# Substitutions in a minibinder against Na(+)-translocating NADH-quinone reductase subunit B

The binder covered a surface of strands, adjoining loops and a short stretch of helix on Na(+)-translocating NADH-quinone reductase subunit B from Gammaproteobacteria. Leucines gave this surface a hydrophobic core, with polar and charged residues around it. All structures and outcomes here came from computational prediction and scoring of the interface, not from measurement.

Target sequence, possibly a single domain: MTIKELKKTFKQSQIPVQLLSQEGDIYLCQVDGKHLLRNNDASPAIFHSIGEAKETLGHHIAPHLQLVYSEAYDEMFHPEDKNQ

Starting binder, 78 residues: SYHFKKFSKKTQKKAEKKLLKKFKKLNVSKMMQNYLLTLMREIAGGEGAKDENVNEDEIDDVVDYVEDVYLKIKKAMN

Here is the predicted structure of the unmutated complex.
Amino acid sequence: MTIKELKKTFKQSQIPVQLLSQEGDIYLCQVDGKHLLRNNDASPAIFHSIGEAKETLGHHIAPHLQLVYSEAYDEMFHPEDKNQ
Amino acid sequence: SYHFKKFSKKTQKKAEKKLLKKFKKLNVSKMMQNYLLTLMREIAGGEGAKDENVNEDEIDDVVDYVEDVYLKIKKAMN
């Protein structure tokens, strides 16, 4: 799913958008647990701050971003877990 | 853009097993494993996959591509 496709889809339905915090202060983005957020060249989108992610995704999506830490992933029950 | 042949469900499971074995050797976190499995499913899996059986060479190509993406992400962490 590209950033442009996410912006279009989000206008139609508020789907979960997760920033996955990684070591080295980078963030990956997963949409609805099913799609990686990608650049136009199909490479995975990599953000170097939460602020960069918010600026790139825009003000309609930014307030709805869910931050997930790598080390807490296995210990935390995701409130938005769709299959459990 | 990358264009791998879509796998059957059986081929997808074999590819996922190979990838998970590599993740164990590389000590990949569970979050990153899920992220990279999602990548594999987007490029080689999904409902559009035809009933094609195993092509061992295509499995390795997909697994290597996903591992290369992981290594590029690891480089960005540094």
């Amino acid at each position: 799913m590209t950033i442009k496709e996410l912006k279009k889809t989000f206008k139609q339905s508020q789907i979960p958008v997760q920033l996955l915090s990684q070591e080295g202060d980078i963030y990956l983005c997963q949409v609805d647990g099913k799609h990686l957020l990608r650049n136009n060249d199909a490479s995975p989108a990599i953000f170097h701050s939460i602020g960069e992610a918010k600026e790139t995704l825009g003000h309609h999506i930014a307030p709805h971003l869910q931050l997930v830490y790598s080390e807490a992933y296995d210990e935390m029950f995701h409130p938005e877990d769709k299959n459990q | 853009s990358y264009h791998f042949k879509k796998f059957s469900k059986k081929t997808q499971k074999k590819a996922e097993k190979k990838l998970l074995k590599k993740f164990k050797k590389l000590n990949v976190s569970k979050m990153m494993q899920n992220y990279l499995l999602t990548l594999m499913r987007e490029i080689a899996g999904g409902e559009g996959a035809k009933d094609e059986n195993v092509n061992e060479d295509e499995i390795d190509d997909v697994v290597d591509y996903v591992e290369d993406v992981y290594l590029k992400i690891k480089k960005a962490m540094n």

The binder's second helix laid Met31, Met32, Tyr35 and Leu39 across target Leu20, Leu28 and Leu36, and its Glu42 formed a salt bridge with target Arg38. The third helix reached target Ile26, Leu28 and Pro44. Each variant was made from, and compared with, the best design so far, termed the template.

(1) M31Q/I73L was predicted to be strongly deleterious. In the template, binder Met31 lay against target Leu20, Val68, Tyr69, Ser70 and Tyr73, and binder Ile73 against target Leu28. The variant could not be placed reliably on the target. A polar amide may have suited the methionine's site poorly, but the two substitutions were not separated.

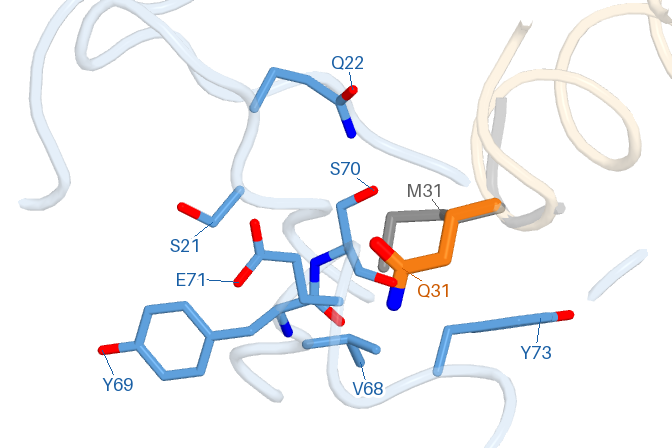
M31Q laid onto the template's pose, with the old side chain gray, the new one orange and target residues, including Val68, Tyr69 and Tyr73, blue. In every panel, a dashed line is a polar contact in that particular model; the text goes by what most predictions agree on, which may be fewer bonds.

(2) K30W/M31L/M32W scored far below the template. Binder Lys30 had only grazed target Tyr73 and Asp74, whereas both methionines were well engaged, Met32 with target Gln22 and Leu28. No dependable binding mode emerged, perhaps because branched or bulky side chains could not fit where flexible methionines had.

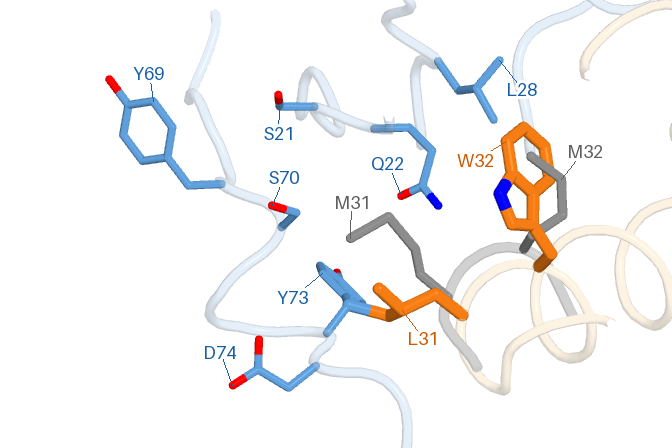
M31L and M32W with target Gln22, Leu28, Tyr69 and Tyr73.

(3) With T38L/I43L/M77I, predicted affinity fell. Binder Leu38 touched target Gln30 and Lys34 but lacked the threonine's hydrogen bond to Gln30 and its contacts with His35 and Leu36. Binder Ile77 kept target Glu23 and Ile26 but lost Gln22, and position 43 remained marginal. Either set of losses could have contributed.

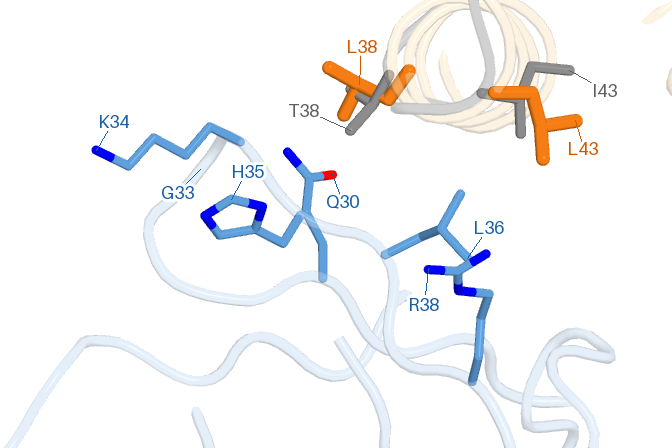
T38L and I43L with target Gln30, Lys34, His35 and Arg38.

(4) V69Y/K72Q was predicted to be beneficial and became the template. Binder Val69 had touched only target Pro44, whereas the tyrosine also reached Leu36. Binder Gln72 settled against target Pro44, where the lysine had made no lasting contact, and binder Ile73 gained target Pro44 and Ile46. Together, the substitutions appeared to seat the third helix more fully.

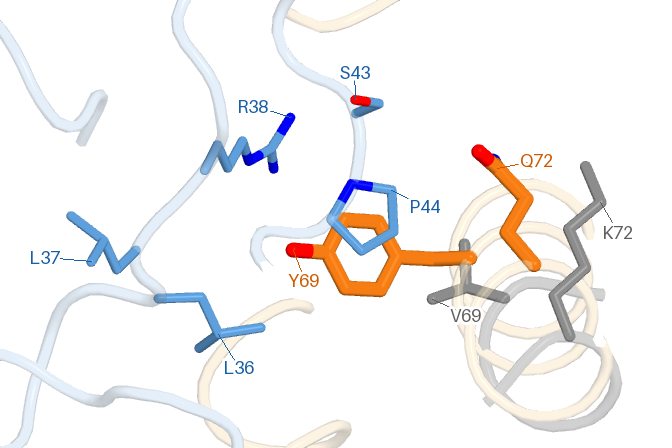
V69Y and K72Q with target Leu36, Arg38 and Pro44.

(5) T38L alone was expected to enhance affinity and was carried forward. In this template binder Thr38 touched only target Lys34 and Leu36, with no hydrogen bond to lose, and the longer leucine added Gln30 and His35. Binder Tyr35 also gained hydrogen bonds to the backbone of target Cys29 and Leu37. The contrast with variant 3 could reflect either the changed template or that variant's other substitutions.

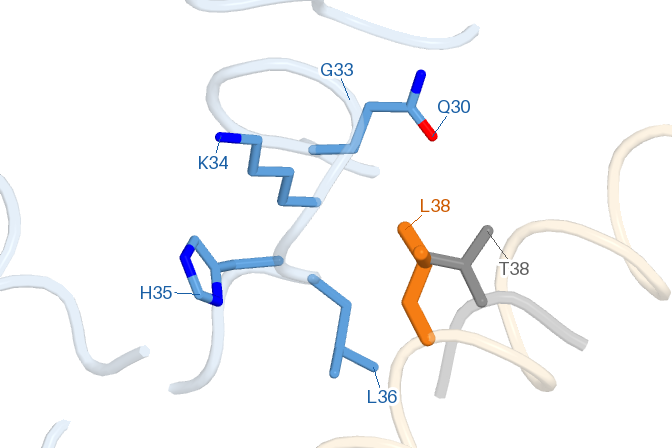
T38L with target Gln30, Lys34, His35 and Leu36.

(6) L39V/M77N was predicted to be very harmful. The shorter binder Val39 kept target Leu36 but lost Arg38, and binder Asn77 exchanged packing against target Glu23 for a hydrogen bond to its backbone. Binder Tyr35 lost its backbone hydrogen bonds. Reduced nonpolar contact from both helices was a plausible cause.

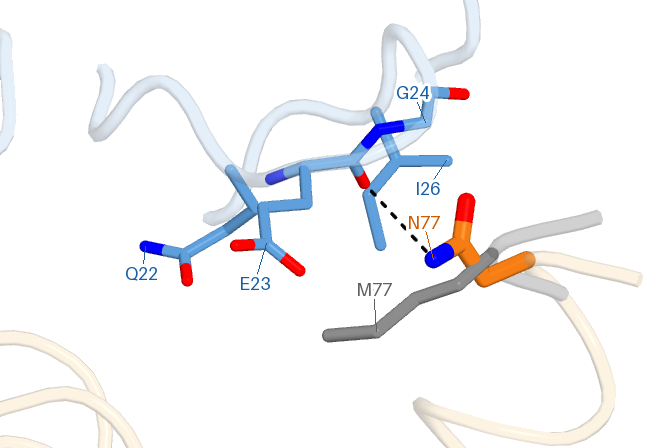
M77N with target Gln22, Glu23, Gly24 and Ile26.

(7) E42Y scored below the template. Binder Glu42 had formed a salt bridge with target Arg38 and a hydrogen bond to the backbone of target Met1. The tyrosine instead rested against target Met1 and His35, which apparently did not make up for the lost polar interactions.

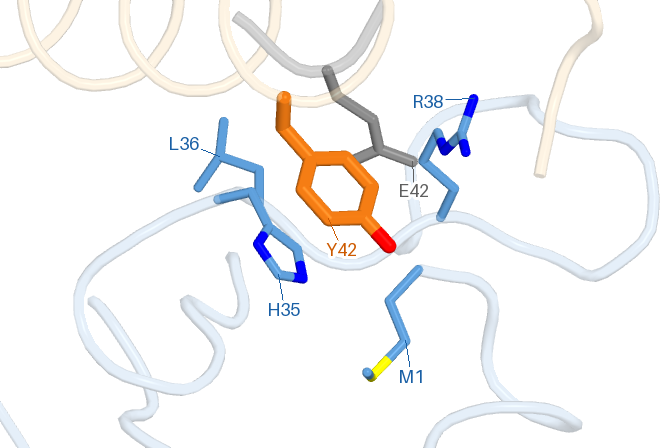
E42Y with target Met1, His35 and Arg38.

(8) M77N alone was expected to reduce affinity. Binder Met77 had covered target Glu23, Gly24 and Ile26. The asparagine kept Ile26 and bonded to the Glu23 backbone, probably a poor exchange at a site where water can supply such bonds. The milder outcome than in variant 6 suggested that L39V had added to the harm there.

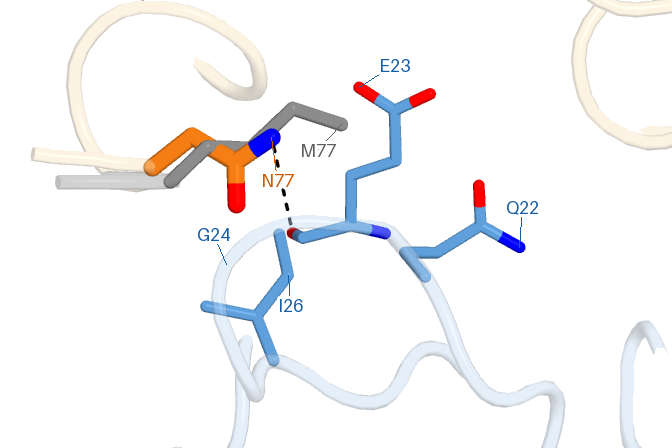
M77N beside target Glu23, Gly24 and Ile26.

(9) With Y35G/I43D, predicted affinity fell sharply. Binder Tyr35 had spanned target Leu20, Leu28, Gln30 and Leu36 while bonding to the backbone of Cys29 and Leu37; glycine scarcely reached Leu36. New hydrogen bonds from binder Asp43 to target Met1 and His35 did not rescue the variant. Removing the ring probably left a central gap, and glycine also tends to destabilize helices, although neither substitution was tested alone.

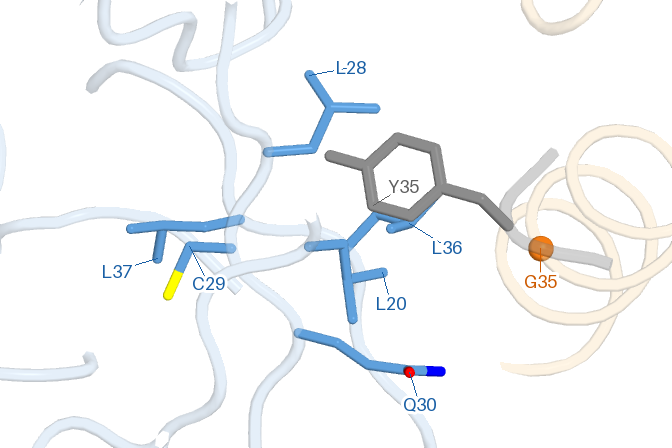
Y35G with target Leu20, Leu28, Gln30 and Leu36.

(10) M31Q/E42Q was predicted to be deleterious. Binder Gln31 gave up the methionine's packing, including that with target Leu20 and Tyr73, and merely brushed Gln22 and Glu71. Binder Gln42 met target His35 and the Leu36 backbone but, being uncharged, could not form the salt bridge with Arg38. Either loss may have mattered.

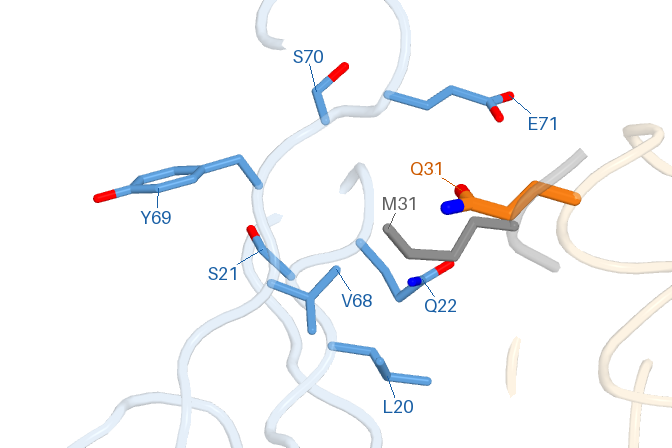
M31Q with target Leu20, Gln22, Tyr69 and Glu71.

(11) Q72I/I73W was expected to reduce affinity greatly. Binder Gln72 had touched target Pro44, and binder Ile73 had fitted among target Leu28, Pro44 and Ile46. The variant's position on the target was too uncertain for contacts to be assigned. Tryptophan may have been too large for the site, though an effect of Q72I could not be excluded.

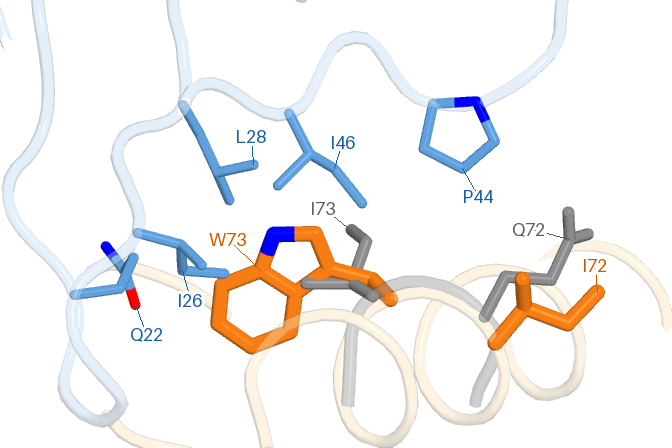
Q72I and I73W laid onto the template's pose, with target Leu28, Pro44 and Ile46.

(12) L71K/A76S was predicted to be neutral and was not retained. Binder position 71 had no persistent target contact as leucine or lysine, and binder Ser76 touched target Ile46 as alanine had. The similar contacts were consistent with the similar outcome.

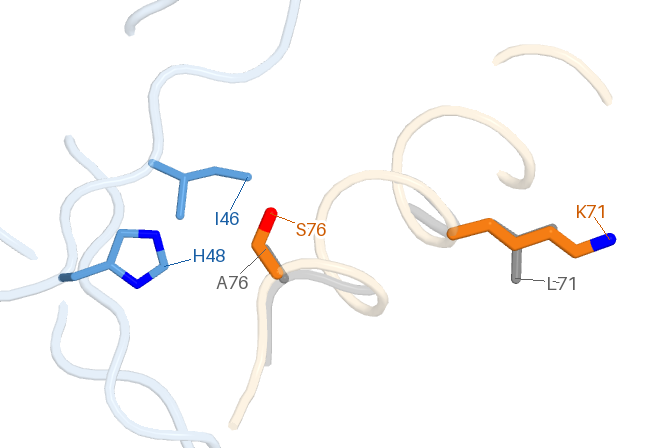
L71K and A76S with target Ile46 and His48.

(13) K30L/L38V scored about level with the template, which was kept. The smaller binder Val38 retained target Lys34 and Leu36 but lost Gln30 and His35, while binder Leu30 gained target Tyr73, so gains and losses may have cancelled. Binder Tyr35 lost its backbone hydrogen bonds here too, suggesting that these alone did not decide outcomes.

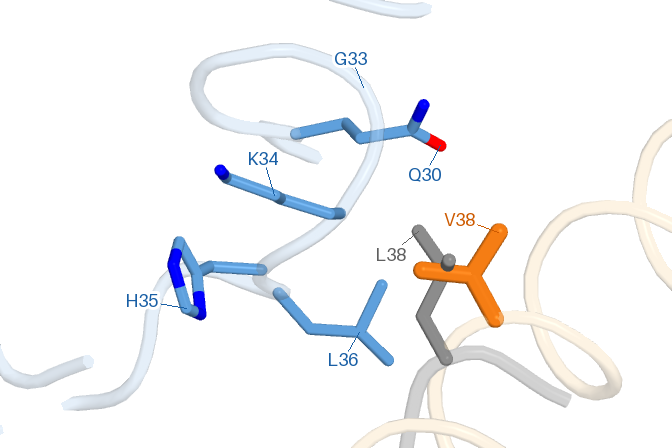
L38V with target Gln30, Lys34, His35 and Leu36.

(14) L38D/A76Y was predicted to be harmful. Binder Asp38 made only glancing contact with target Gln30 and Lys34, where leucine had fitted closely. Binder Tyr76 extended beyond target Ile46 to Ile26 and His48, but binder Met31 and Met32 lost contacts. A short, charged side chain probably suited position 38 poorly, although the tyrosine might also have shifted the binder.

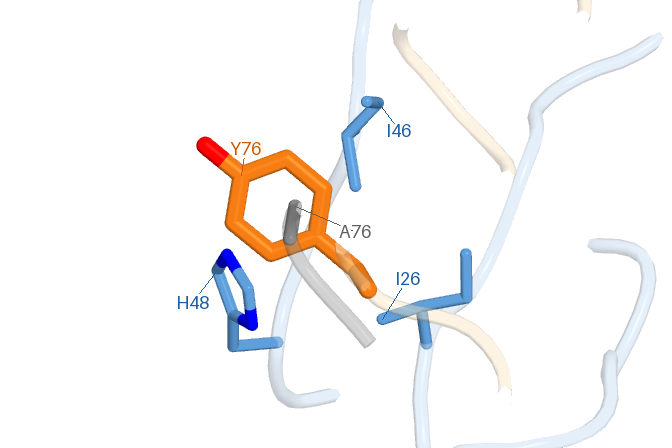
A76Y with target Ile26, Ile46 and His48.

(15) N27G was predicted to be harmless, without benefit, and the template stayed unchanged. This binder loop position made no sustained target contact with either residue, and small contact shifts around binder Met31 and Tyr35 had no evident net effect.

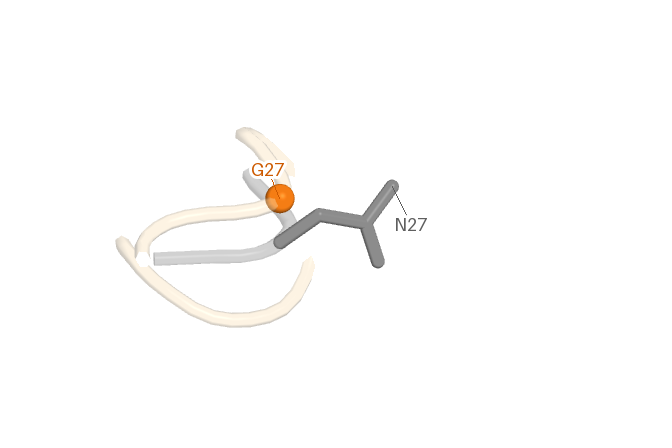
N27G, with no target residue close enough to be drawn.

(16) Predicted affinity fell with L39F. Binder Phe39 touched target Leu36 and Arg38, as leucine had, but binder Tyr35 lost its backbone hydrogen bonds and binder Leu38 lost target His35. The ring may have displaced its neighbours. Taken with variant 6, this suggested a site best fitted by leucine.

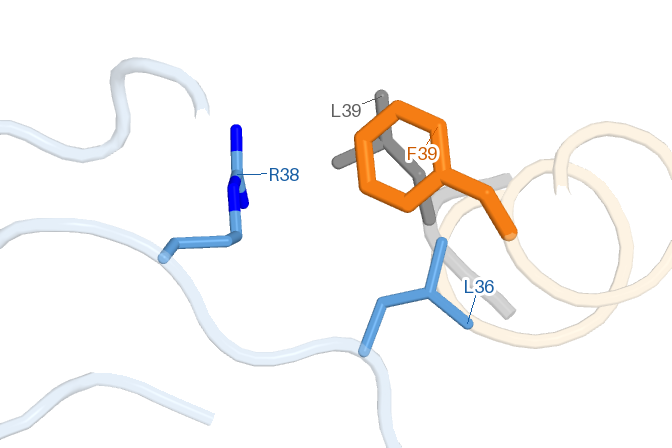
L39F with target Leu36 and Arg38.

(17) A15V/N27G/N78Q scored above the template and replaced it. None of the new residues made lasting contact with the target, although binder Asn78 had grazed target Gly24. Elsewhere, binder Met77 gained target Gln22 and binder Met31 lost target Tyr69. These contacts did not explain the improvement. N27G alone had been neutral, pointing to the other substitutions or to the combination.

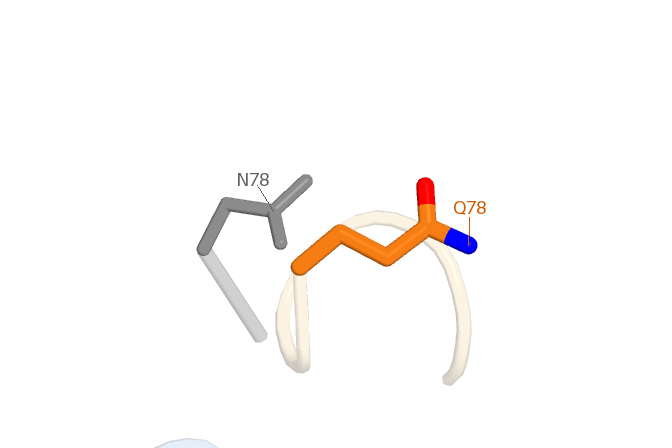
N78Q, with no target residue near enough to be shown.

(18) N34K/L38K was expected to reduce affinity. Binder Asn34 had lain against target Tyr73 and hydrogen-bonded to it, and lysine did neither. Binder Lys38 traded packing against target Gln30 and Lys34 for a bond to the Gly33 backbone, and binder Met31 lost its packing as well. Added positive charge near target Lys34 may also have been unfavorable.

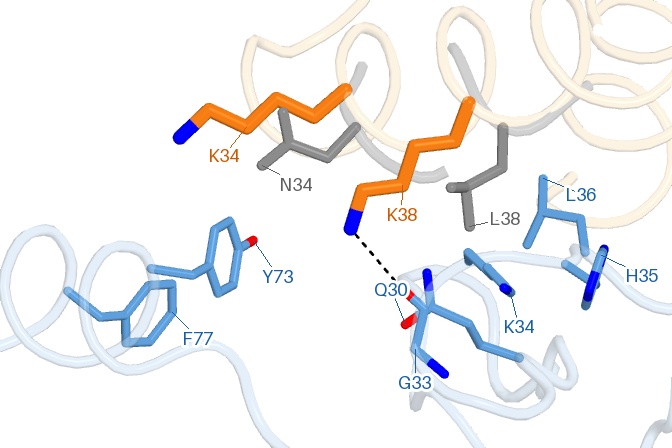
N34K and L38K with target Gln30, Gly33, Lys34 and Tyr73.

(19) M32Y/E42L was predicted to be severely deleterious. It replaced binder Met32, which had rested on target Gln22 and Leu28, and removed the carboxylate that paired with target Arg38. No trustworthy complex was obtained, so the cause remained uncertain, but the result agreed with earlier variants that altered either position.

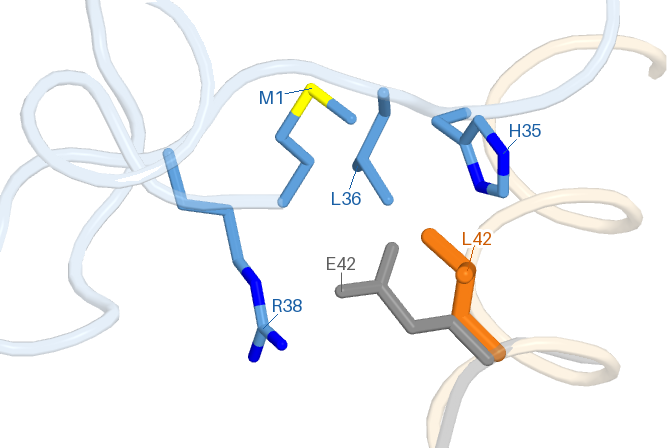
E42L laid onto the template's pose, with target Met1, His35 and Arg38.

The best design overall was variant 17, which carried A15V/N27G/T38L/V69Y/K72Q/N78Q. It scored far above the starting binder, and its interface was predicted with confidence.

Final binder: SYHFKKFSKKTQKKVEKKLLKKFKKLGVSKMMQNYLLLLMREIAGGEGAKDENVNEDEIDDVVDYVEDYYLQIKKAMQ

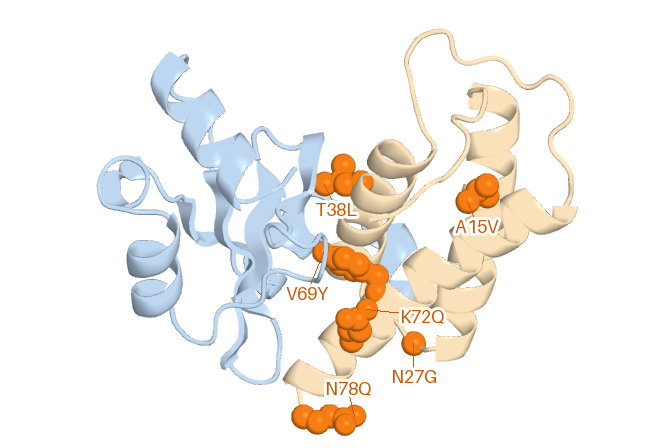
The whole final complex, with the target pale blue, the binder pale orange and side chains that differ from the start as orange spheres.

The predictions favored a second helix that covered the target's leucines with closely fitting, largely nonpolar side chains: flexible methionines at binder positions 31 and 32, tyrosine at 35, and leucines at 38 and 39. Polar contacts flanked this patch, with binder Asn34 bonded to target Tyr73 and binder Glu42 paired with target Arg38. On the third helix, the preferred arrangement placed binder Tyr69 and Gln72 together on target Pro44, binder Ile73 between target Leu28 and Pro44, a small residue at binder position 76 against target Ile46, and binder Met77 over target Glu23 and Ile26.

Single substitutions argued against phenylalanine at binder position 39, tyrosine in place of the acid at 42, and asparagine at 77. With less certainty, because the substitutions came in combinations, the predictions also disfavored glutamine at 31, large aromatics at 32 or 73, loss of the ring at 35, charge at 38 and valine at 39. New hydrogen bonds generally did not compensate for lost nonpolar packing on this surface.